# Nanobody variants against a bacterial DNA polymerase beta domain protein

Our target was a bacterial DNA polymerase beta domain protein region: MLTQEQILSLLRRNKAYLCHEYGVKTIGIFGSYAKGCATEESDVDVLVEFERPIGFRFVEFAEYLEKLLGRHVDVLTPAGVQGIRMAAVAMDIAGSVVCV

Our starting nanobody, numbered sequentially rather than by an antibody scheme, was: QVQLQESGGGLVQAGGSLRLSCAASGQTSSIYDMGWFRQAPGKEREFVAVINLRYGATYYADSVQGRFTISRDNAETTVYLQMNSLKPEDTAVYYCAAKVRGPILSNEYFSYWGQGTQVTVSS

Computed backbone of the complex, before any changes:
Amino acid sequence: MLTQEQILSLLRRNKAYLCHEYGVKTIGIFGSYAKGCATEESDVDVLVEFERPIGFRFVEFAEYLEKLLGRHVDVLTPAGVQGIRMAAVAMDIAGSVVCV
Amino acid sequence: QVQLQESGGGLVQAGGSLRLSCAASGQTSSIYDMGWFRQAPGKEREFVAVINLRYGATYYADSVQGRFTISRDNAETTVYLQMNSLKPEDTAVYYCAAKVRGPILSNEYFSYWGQGTQVTVSS
């Protein structure tokens, strides 16, 4: 099973590439891996801020992260979090982020 | 397995509105994201919008931002695309797509696709 430390290490080692190719400004994890309660079936939840709207490349970016981490990835942005209708969910995400 | 059924396409005049629906059936609890793509004749398929079903977060292509709204029915796995201020450039076949939980392979992000529904915007 992939660990939080392994996920953070992979993202950290690849951050320069993500910045250059996809315009990533900040990237972190949240959810079960960030909280230390992940299981073998857990997704990796990633919060990413882009310098510019990623547009069409969003799918390409998410696919890259899944290949990098070997796990299914949920990708959210700060704008996406602001669109979440349940404030408690948005606050839980913000409170659990572990940045790279 | 997931099956996707689009509906709501048609002919509309520029400046008008149209609402597309995509109903998912089968193993719908495995769906992470649902989204819309479109393809005009002779052009590449273009991302339009996606909604994350766990968190409800939404993302849009620049070309439709502020005019289109993706949403979902909480009681069923049905996703909608409300298209306002339609332009002739929005004319295309619109496809619903789903990303599901499954084996980690070198697959496309969206694994399931609907048959498409034609949207035609006349000037």
């Amino acid at each position: 099973m992939l660990t939080q430390e392994q996920i953070l290490s992979l993202l950290r080692r690849n951050k320069a590439y993500l910045c250059h190719e996809y315009g990533v400004k900040t990237i972190g994890i949240f959810g079960s891996y960030a909280k230390g309660c992940a299981t073998e079936e857990s997704d990796v939840d990633v919060l990413v801020e882009f310098e510019r709207p990623i547009g069409f490349r969003f799918v390409e970016f998410a696919e890259y992260l899944e290949k990098l981490l070997g796990r299914h990835v949920d990708v959210l942005t700060p704008a996406g979090v602001q669109g979440i209708r349940m404030a408690a969910v948005a606050m839980d995400i913000a409170g659990s982020v572990v940045c790279v | 397995q997931v099956q996707l059924q689009e509906s709501g396409g048609g002919l509309v005049q520029a400046g008008g509105s149209l609402r597309l629906s995509c109903a998912a059936s089968g193993q719908t609890s495995s769906i992470y994201d649902m989204g819309w793509f479109r393809q005009a004749p002779g052009k590449e398929r273009e991302f339009v919008a996606v909604i994350n079903l766990r968190y409800g977060a939404t993302y849009y292509a620049d070309s439709v931002q502020g005019r289109f709204t993706i949403s979902r029915d909480n009681a069923e796995t049905t996703v909608y695309l409300q298209m306002n201020s339609l332009k002739p450039e929005d004319t295309a076949v619109y496809y619903c797509a789903a990303k599901v939980r499954g084996p980690i392979l070198s697959n496309e992000y969206f694994s399931y696709w609907g048959q498409g529904t034609q949207v035609t915007v006349s000037s």

Every structure and binding effect described here was computed, not measured.

## 1. Asn52→Thr + Phe110→Leu

Asn52→Thr + Phe110→Leu, in the binder's CDR2 and CDR3 loops, was worth a look because it impaired predicted binding. Neither the start nor this mutant could be placed reliably on the target, so contacts offered no explanation. The start remained the current lead.

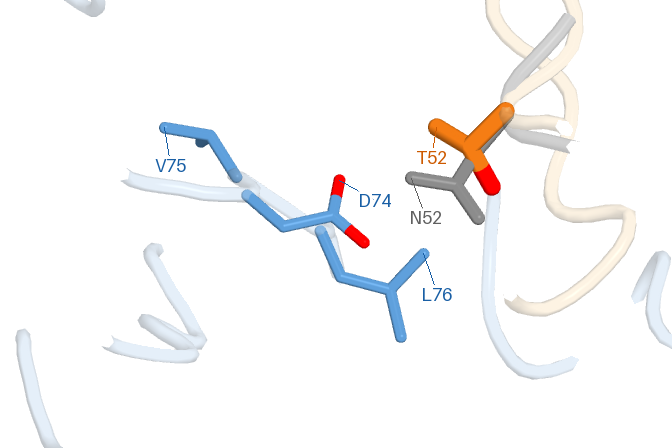
Asn52→Thr, with the old side chain gray, the new one orange, and target Asp74, Val75 and Leu76 blue. Dashes in these pictures mark polar contacts in a single prediction; some don't hold up in repeat predictions, and the text doesn't count them.

## 2. Glu108→Gly

Glu108→Gly, in CDR3, rendered the binder stickier in the prediction and gave us a new lead. A credible pose emerged, with Gly108 just brushing the target's helical Glu63. Removing a negative charge there may have relieved repulsion.

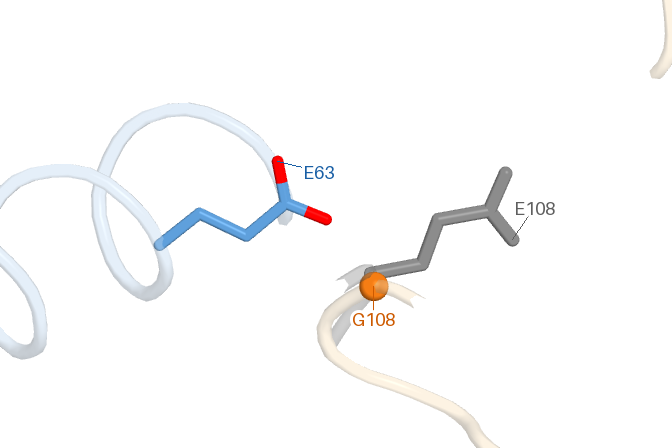
Glu108→Gly beside target Glu63.

## 3. Lys99→Arg + Val100→Thr

The computed effect of Lys99→Arg + Val100→Thr, judged against the current lead, was neutral. In CDR3, arginine kept lysine's salt bridge to target Glu66, added another to Asp74, and hydrogen-bonded to the Val73 backbone instead of His72. Binder position 100 still only grazed the target. Lost packing by binder Val50 and Tyr55 perhaps offset any gain.

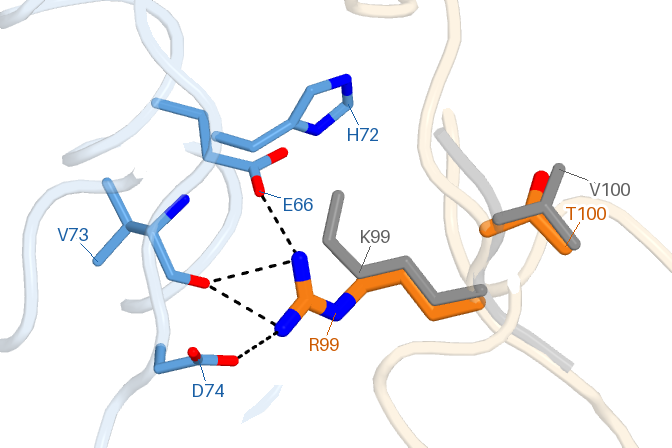
Lys99→Arg + Val100→Thr with target Glu66, His72, Val73 and Asp74.

## 4. Tyr32→Arg + Ala57→Ile

Tyr32→Arg + Ala57→Ile deserved attention because it weakened modelled binding. In CDR1, Tyr32 had hydrogen-bonded to target Asp43 and rested against it and His72; arginine formed a salt bridge to Asp43 instead. In CDR2, Ile57 kept alanine's partners, but binder Asn52 left target Leu76 and binder Tyr55 left target Asp45, suggesting a displaced loop.

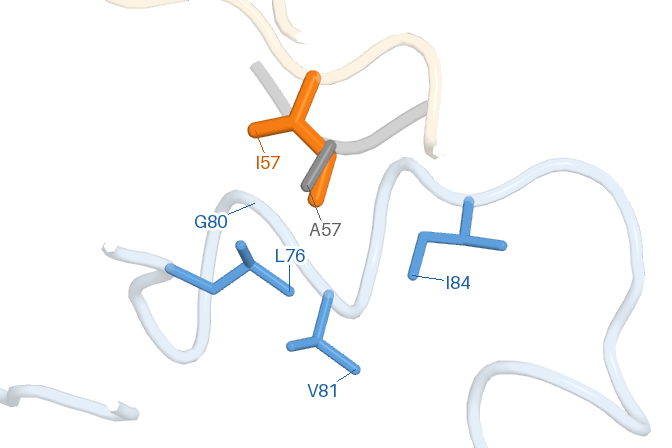
Ala57→Ile with target Leu76, Gly80, Val81 and Ile84.

## 5. Gly102→Asn + Ile104→Asn

Gly102→Asn + Ile104→Asn left the binder about as sticky as before, by prediction. These CDR3 replacements gave up glycine's backbone hydrogen bond to target His72 and isoleucine's packing against target Glu66, Arg71 and His72. The contacts did not explain why that cost so little.

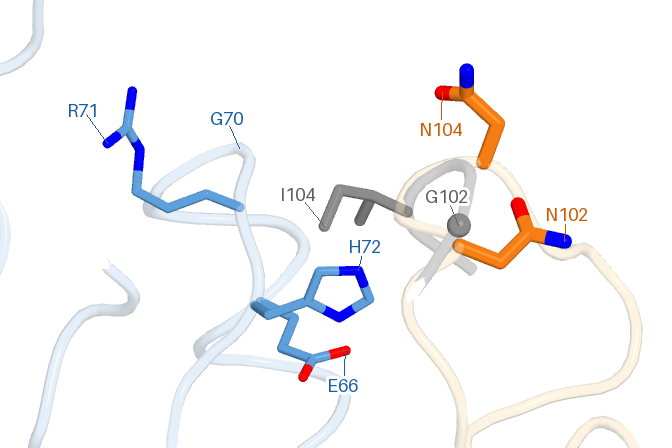
Gly102→Asn + Ile104→Asn with target Glu66, Gly70, Arg71 and His72.

## 6. Gly108→Arg

The effect of Gly108→Arg on predicted binding was neutral. You might have expected a salt bridge with target Glu63, but arginine, like glycine, hardly reached it. Losing the original glutamate apparently mattered more than what replaced it, and Gly108 stayed.

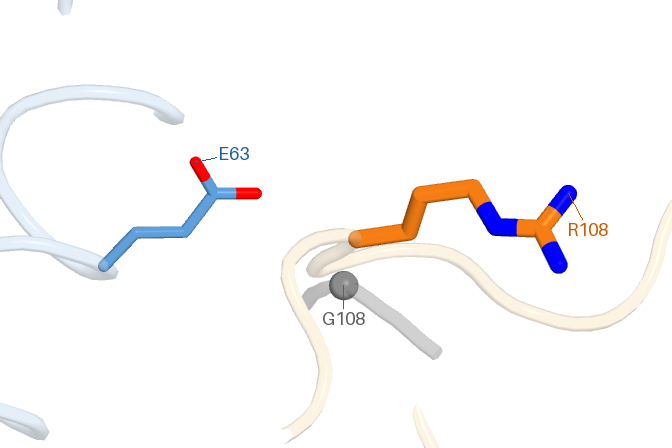
Gly108→Arg beside target Glu63.

## 7. Tyr32→Arg

Tyr32→Arg alone merited a look because it didn't move computed binding. Tyrosine's hydrogen bond and packing gave way to salt bridges with target Asp43 and Asp74, while binder Val50 slipped off target Phe58. It seemed an even trade, and the current lead stood.

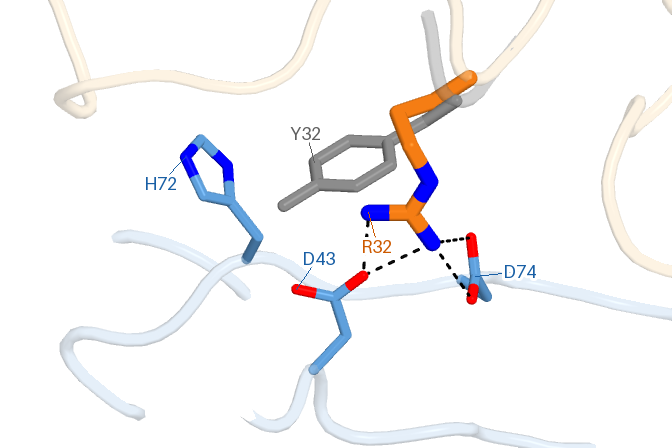
Tyr32→Arg with target Asp43, His72 and Asp74.

## 8. Ala57→Ile

Ala57→Ile alone rendered the modelled binder far less sticky. Alanine had nestled against target Leu76, Gly80 and Ile84; with isoleucine, no dependable pose remained. A bulky, branched side chain probably crowded this patch. That would also fit mutant 4, though its milder loss went unexplained.

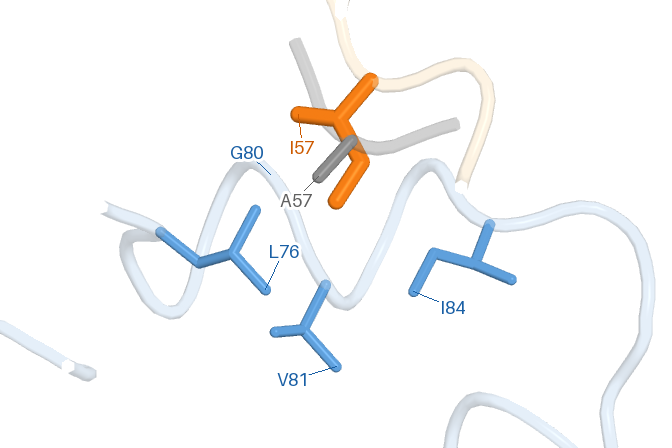
Ala57→Ile near target Leu76, Gly80, Val81 and Ile84.

## 9. Tyr32→Arg + Leu105→Gly

The predicted effect of Tyr32→Arg + Leu105→Gly, against the current lead, was an improvement, and both were carried forward. Arg32 again exchanged tyrosine's contacts for a salt bridge to target Asp43. In CDR3, Gly105 abandoned leucine's packing against target Glu63 and Lys67. Since Arg32 alone had been neutral, glycine seemed to make the difference, at least alongside it, perhaps by letting the loop relax.

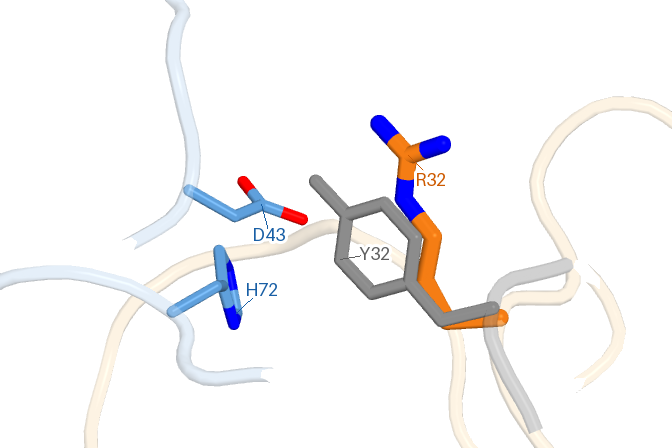
Tyr32→Arg with target Asp43 and His72.

## 10. Asn52→Lys + Ala57→Val

Asn52→Lys + Ala57→Val was instructive because it impaired predicted binding. Lysine turned asparagine's hydrogen bond to target Asp74 into a salt bridge, and valine kept alanine's partners. However, binder Phe47 and Val50 came away from target Phe56 and Phe58, and binder Tyr55 lost its hydrogen bond to target Asp45. Either larger residue could have shifted the fit.

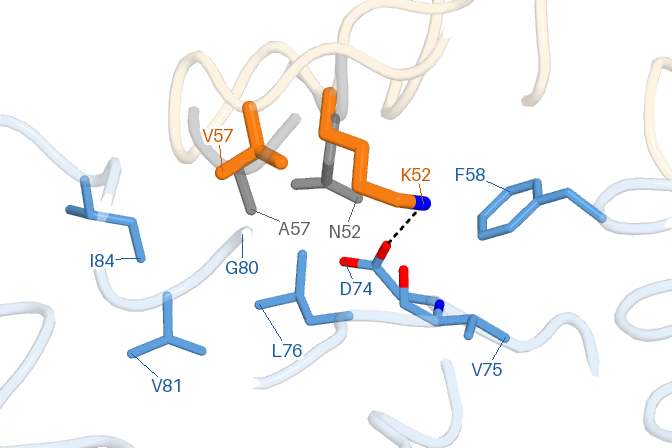
Asn52→Lys + Ala57→Val with target residues including Phe58, Asp74, Leu76 and Ile84.

## 11. Phe110→Asn

Phe110→Asn made the binder less sticky in the calculation. The ring had leaned on the target's helical Val59, whereas small, polar asparagine found no lasting partner. Neighbouring binder Tyr109 also lost target Ala62, so the ring plausibly helped seat CDR3 against the helix.

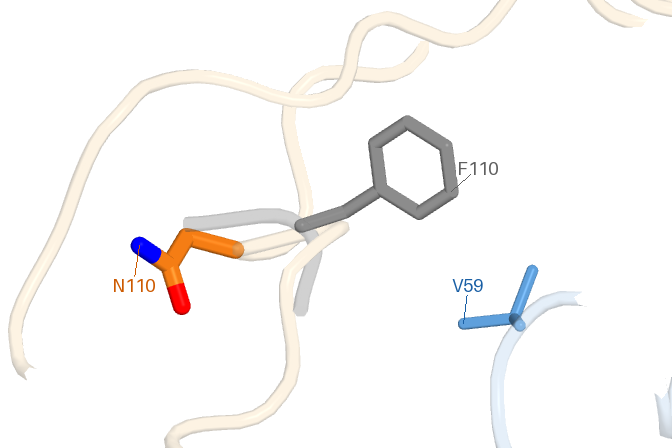
Phe110→Asn beside target Val59.

## 12. Gly102→Ala + Ile104→Glu

The effect of Gly102→Ala + Ile104→Glu on modelled binding was a reduction. Alanine lost the backbone hydrogen bond to target His72, and glutamate lost isoleucine's packing. Mutant 5 had tolerated similar losses in an earlier lead, so repulsion from target Glu66 was a possible cause, although neither replacement was tested alone.

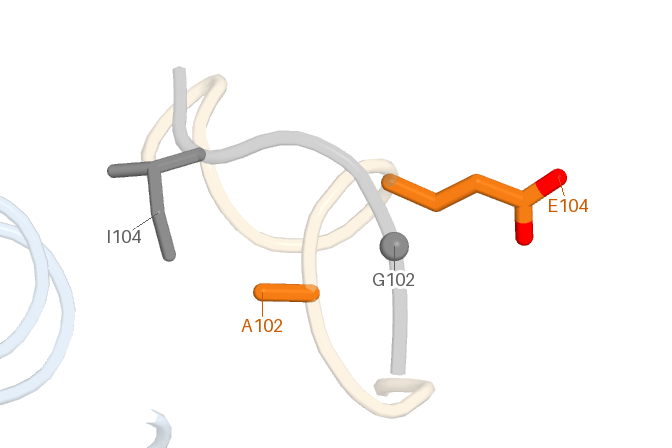
Gly102→Ala + Ile104→Glu, with the old binder laid onto the new pose.

## 13. Asn52→Leu + Val100→Asp

Asn52→Leu + Val100→Asp deserved a look because it improved predicted binding, and this mutant became the current lead. Asparagine had hydrogen-bonded to target Asp74 and touched Leu76; leucine lay against target Phe58, Asp74 and Val75, a partly greasy surface that may suit it. Binder Tyr59 moved its hydrogen bond from the backbone of target Ile54 to that of Val75. Binder Asp100 lost valine's faint touch on target His72, but we could not divide the credit.

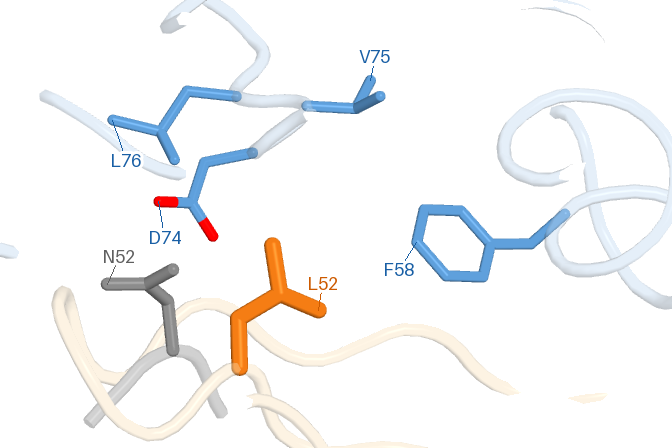
Asn52→Leu with target Phe58, Asp74, Val75 and Leu76.

## 14. Arg54→Asn + Arg101→Tyr

Arg54→Asn + Arg101→Tyr rendered the binder far less sticky, by prediction. In CDR2, salt bridges from Arg54 to target Asp45 and Asp74 dwindled to a hydrogen bond with Asp74. In CDR3, Arg101 had paired with target Glu41 and bonded to the backbone there and at Glu40; tyrosine merely skimmed the surface. Withdrawing positive charge from these acidic patches probably caused the loss.

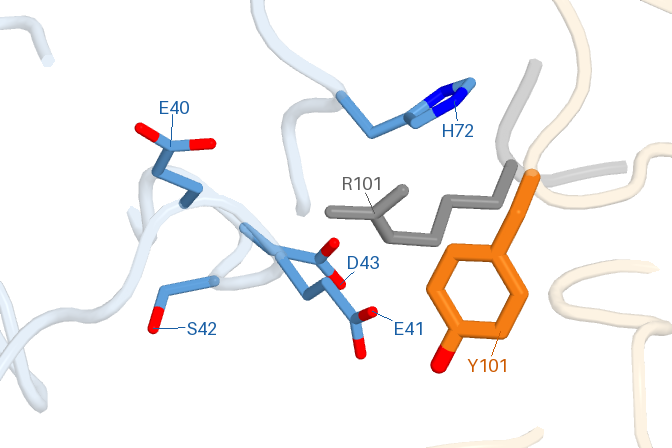
Arg101→Tyr with target Glu40, Glu41, Ser42, Asp43 and His72.

## 15. Ala57→Leu + Tyr59→Met

The computed effect of Ala57→Leu + Tyr59→Met, both in CDR2, was a large reduction in binding. Leucine still touched target Leu76. Methionine retained target Phe58 but lost tyrosine's contact with Ile54 and, lacking a hydroxyl, its hydrogen bond to the Val75 backbone. Those losses, crowding at binder position 57, or both could have been responsible.

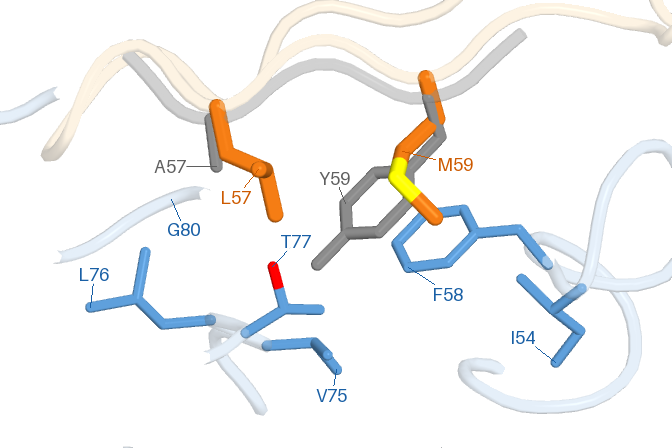
Ala57→Leu + Tyr59→Met with target residues including Ile54, Phe58, Val75 and Leu76.

## 16. Tyr55→Lys + Phe110→Gly

Tyr55→Lys + Phe110→Gly was worth examining because it severely impaired predicted binding, leaving no trustworthy pose. Tyr55, in CDR2, had covered target Phe30, Asp45, Asp74 and Leu76 and hydrogen-bonded to Asp45, while binder Phe110 had covered target Val59. Removing both rings likely stripped away too much packing for lysine's charge to compensate.

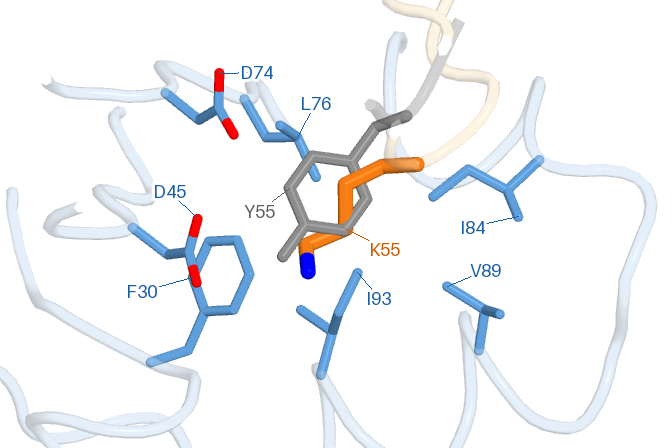
Tyr55→Lys with target residues including Phe30, Asp45, Asp74 and Leu76.

## 17. Arg54→Trp + Phe110→Ile

Arg54→Trp + Phe110→Ile made the modelled binder much less sticky. Tryptophan forfeited the salt bridges to target Asp45 and Asp74, and isoleucine failed to hold target Val59. Neither found a stable substitute, suggesting that being hydrophobic was not enough at these positions.

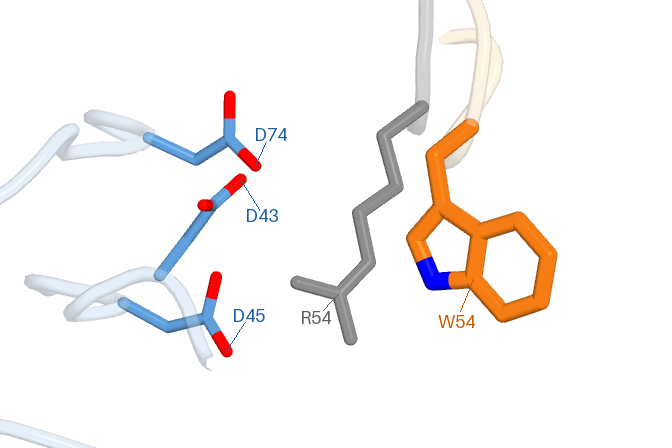
Arg54→Trp with target Asp43, Asp45 and Asp74.

## 18. Lys99→Arg

The predicted effect of Lys99→Arg, judged against the current lead, was a steep reduction in binding. Arginine kept target Glu66 and again reached Asp74 and the Val73 backbone. Meanwhile binder Arg54 lost its bridge to target Asp74, and binder Tyr55 and Ala57 lost some packing. The arginines may have competed for that aspartate. This replacement had been tolerated in mutant 3, alongside Thr100 in an earlier lead, so its cost apparently depended on context.

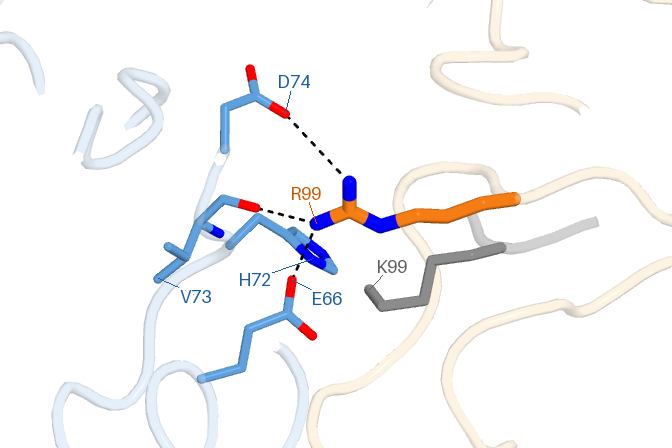
Lys99→Arg with target Glu66, His72, Val73 and Asp74.

## What this target wants from a binder

Our best design was mutant 13, carrying Tyr32→Arg + Asn52→Leu + Val100→Asp + Leu105→Gly + Glu108→Gly. Its predicted binding was far better than the start's, with a confidently modelled interface.

Its sequence was: QVQLQESGGGLVQAGGSLRLSCAASGQTSSIRDMGWFRQAPGKEREFVAVILLRYGATYYADSVQGRFTISRDNAETTVYLQMNSLKPEDTAVYYCAAKDRGPIGSNGYFSYWGQGTQVTVSS

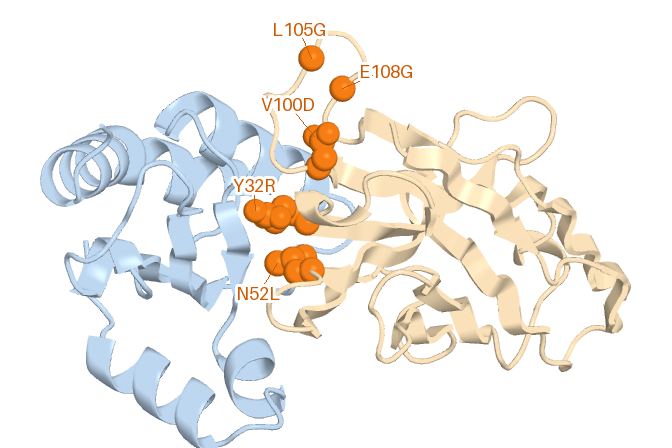
The final complex, with the target pale blue, the binder pale orange, and side chains differing from the start as orange spheres.

So what should you take away? The predictions favored positive side chains placed precisely against the target's acids: binder Arg32 at Asp43, Arg54 at Asp45 and Asp74, Lys99 at Glu66, and Arg101 at Glu41.

They also favored aromatic and hydrophobic packing. Binder Val50, Leu52 and Tyr59 gathered around target Phe58, while binder Phe47, Tyr109 and Phe110 covered target Val59. Tyrosines at binder positions 55 and 59 supplied both packing and hydrogen bonds. Small residues suited binder positions 57 and 105, though several of these preferences rested on paired replacements.

On the binder, the predictions argued against glutamate at 108 and possibly 104, enlarging Ala57, and removing the ring at 110. They also cautioned against gaining a salt bridge at the expense of established contacts nearby.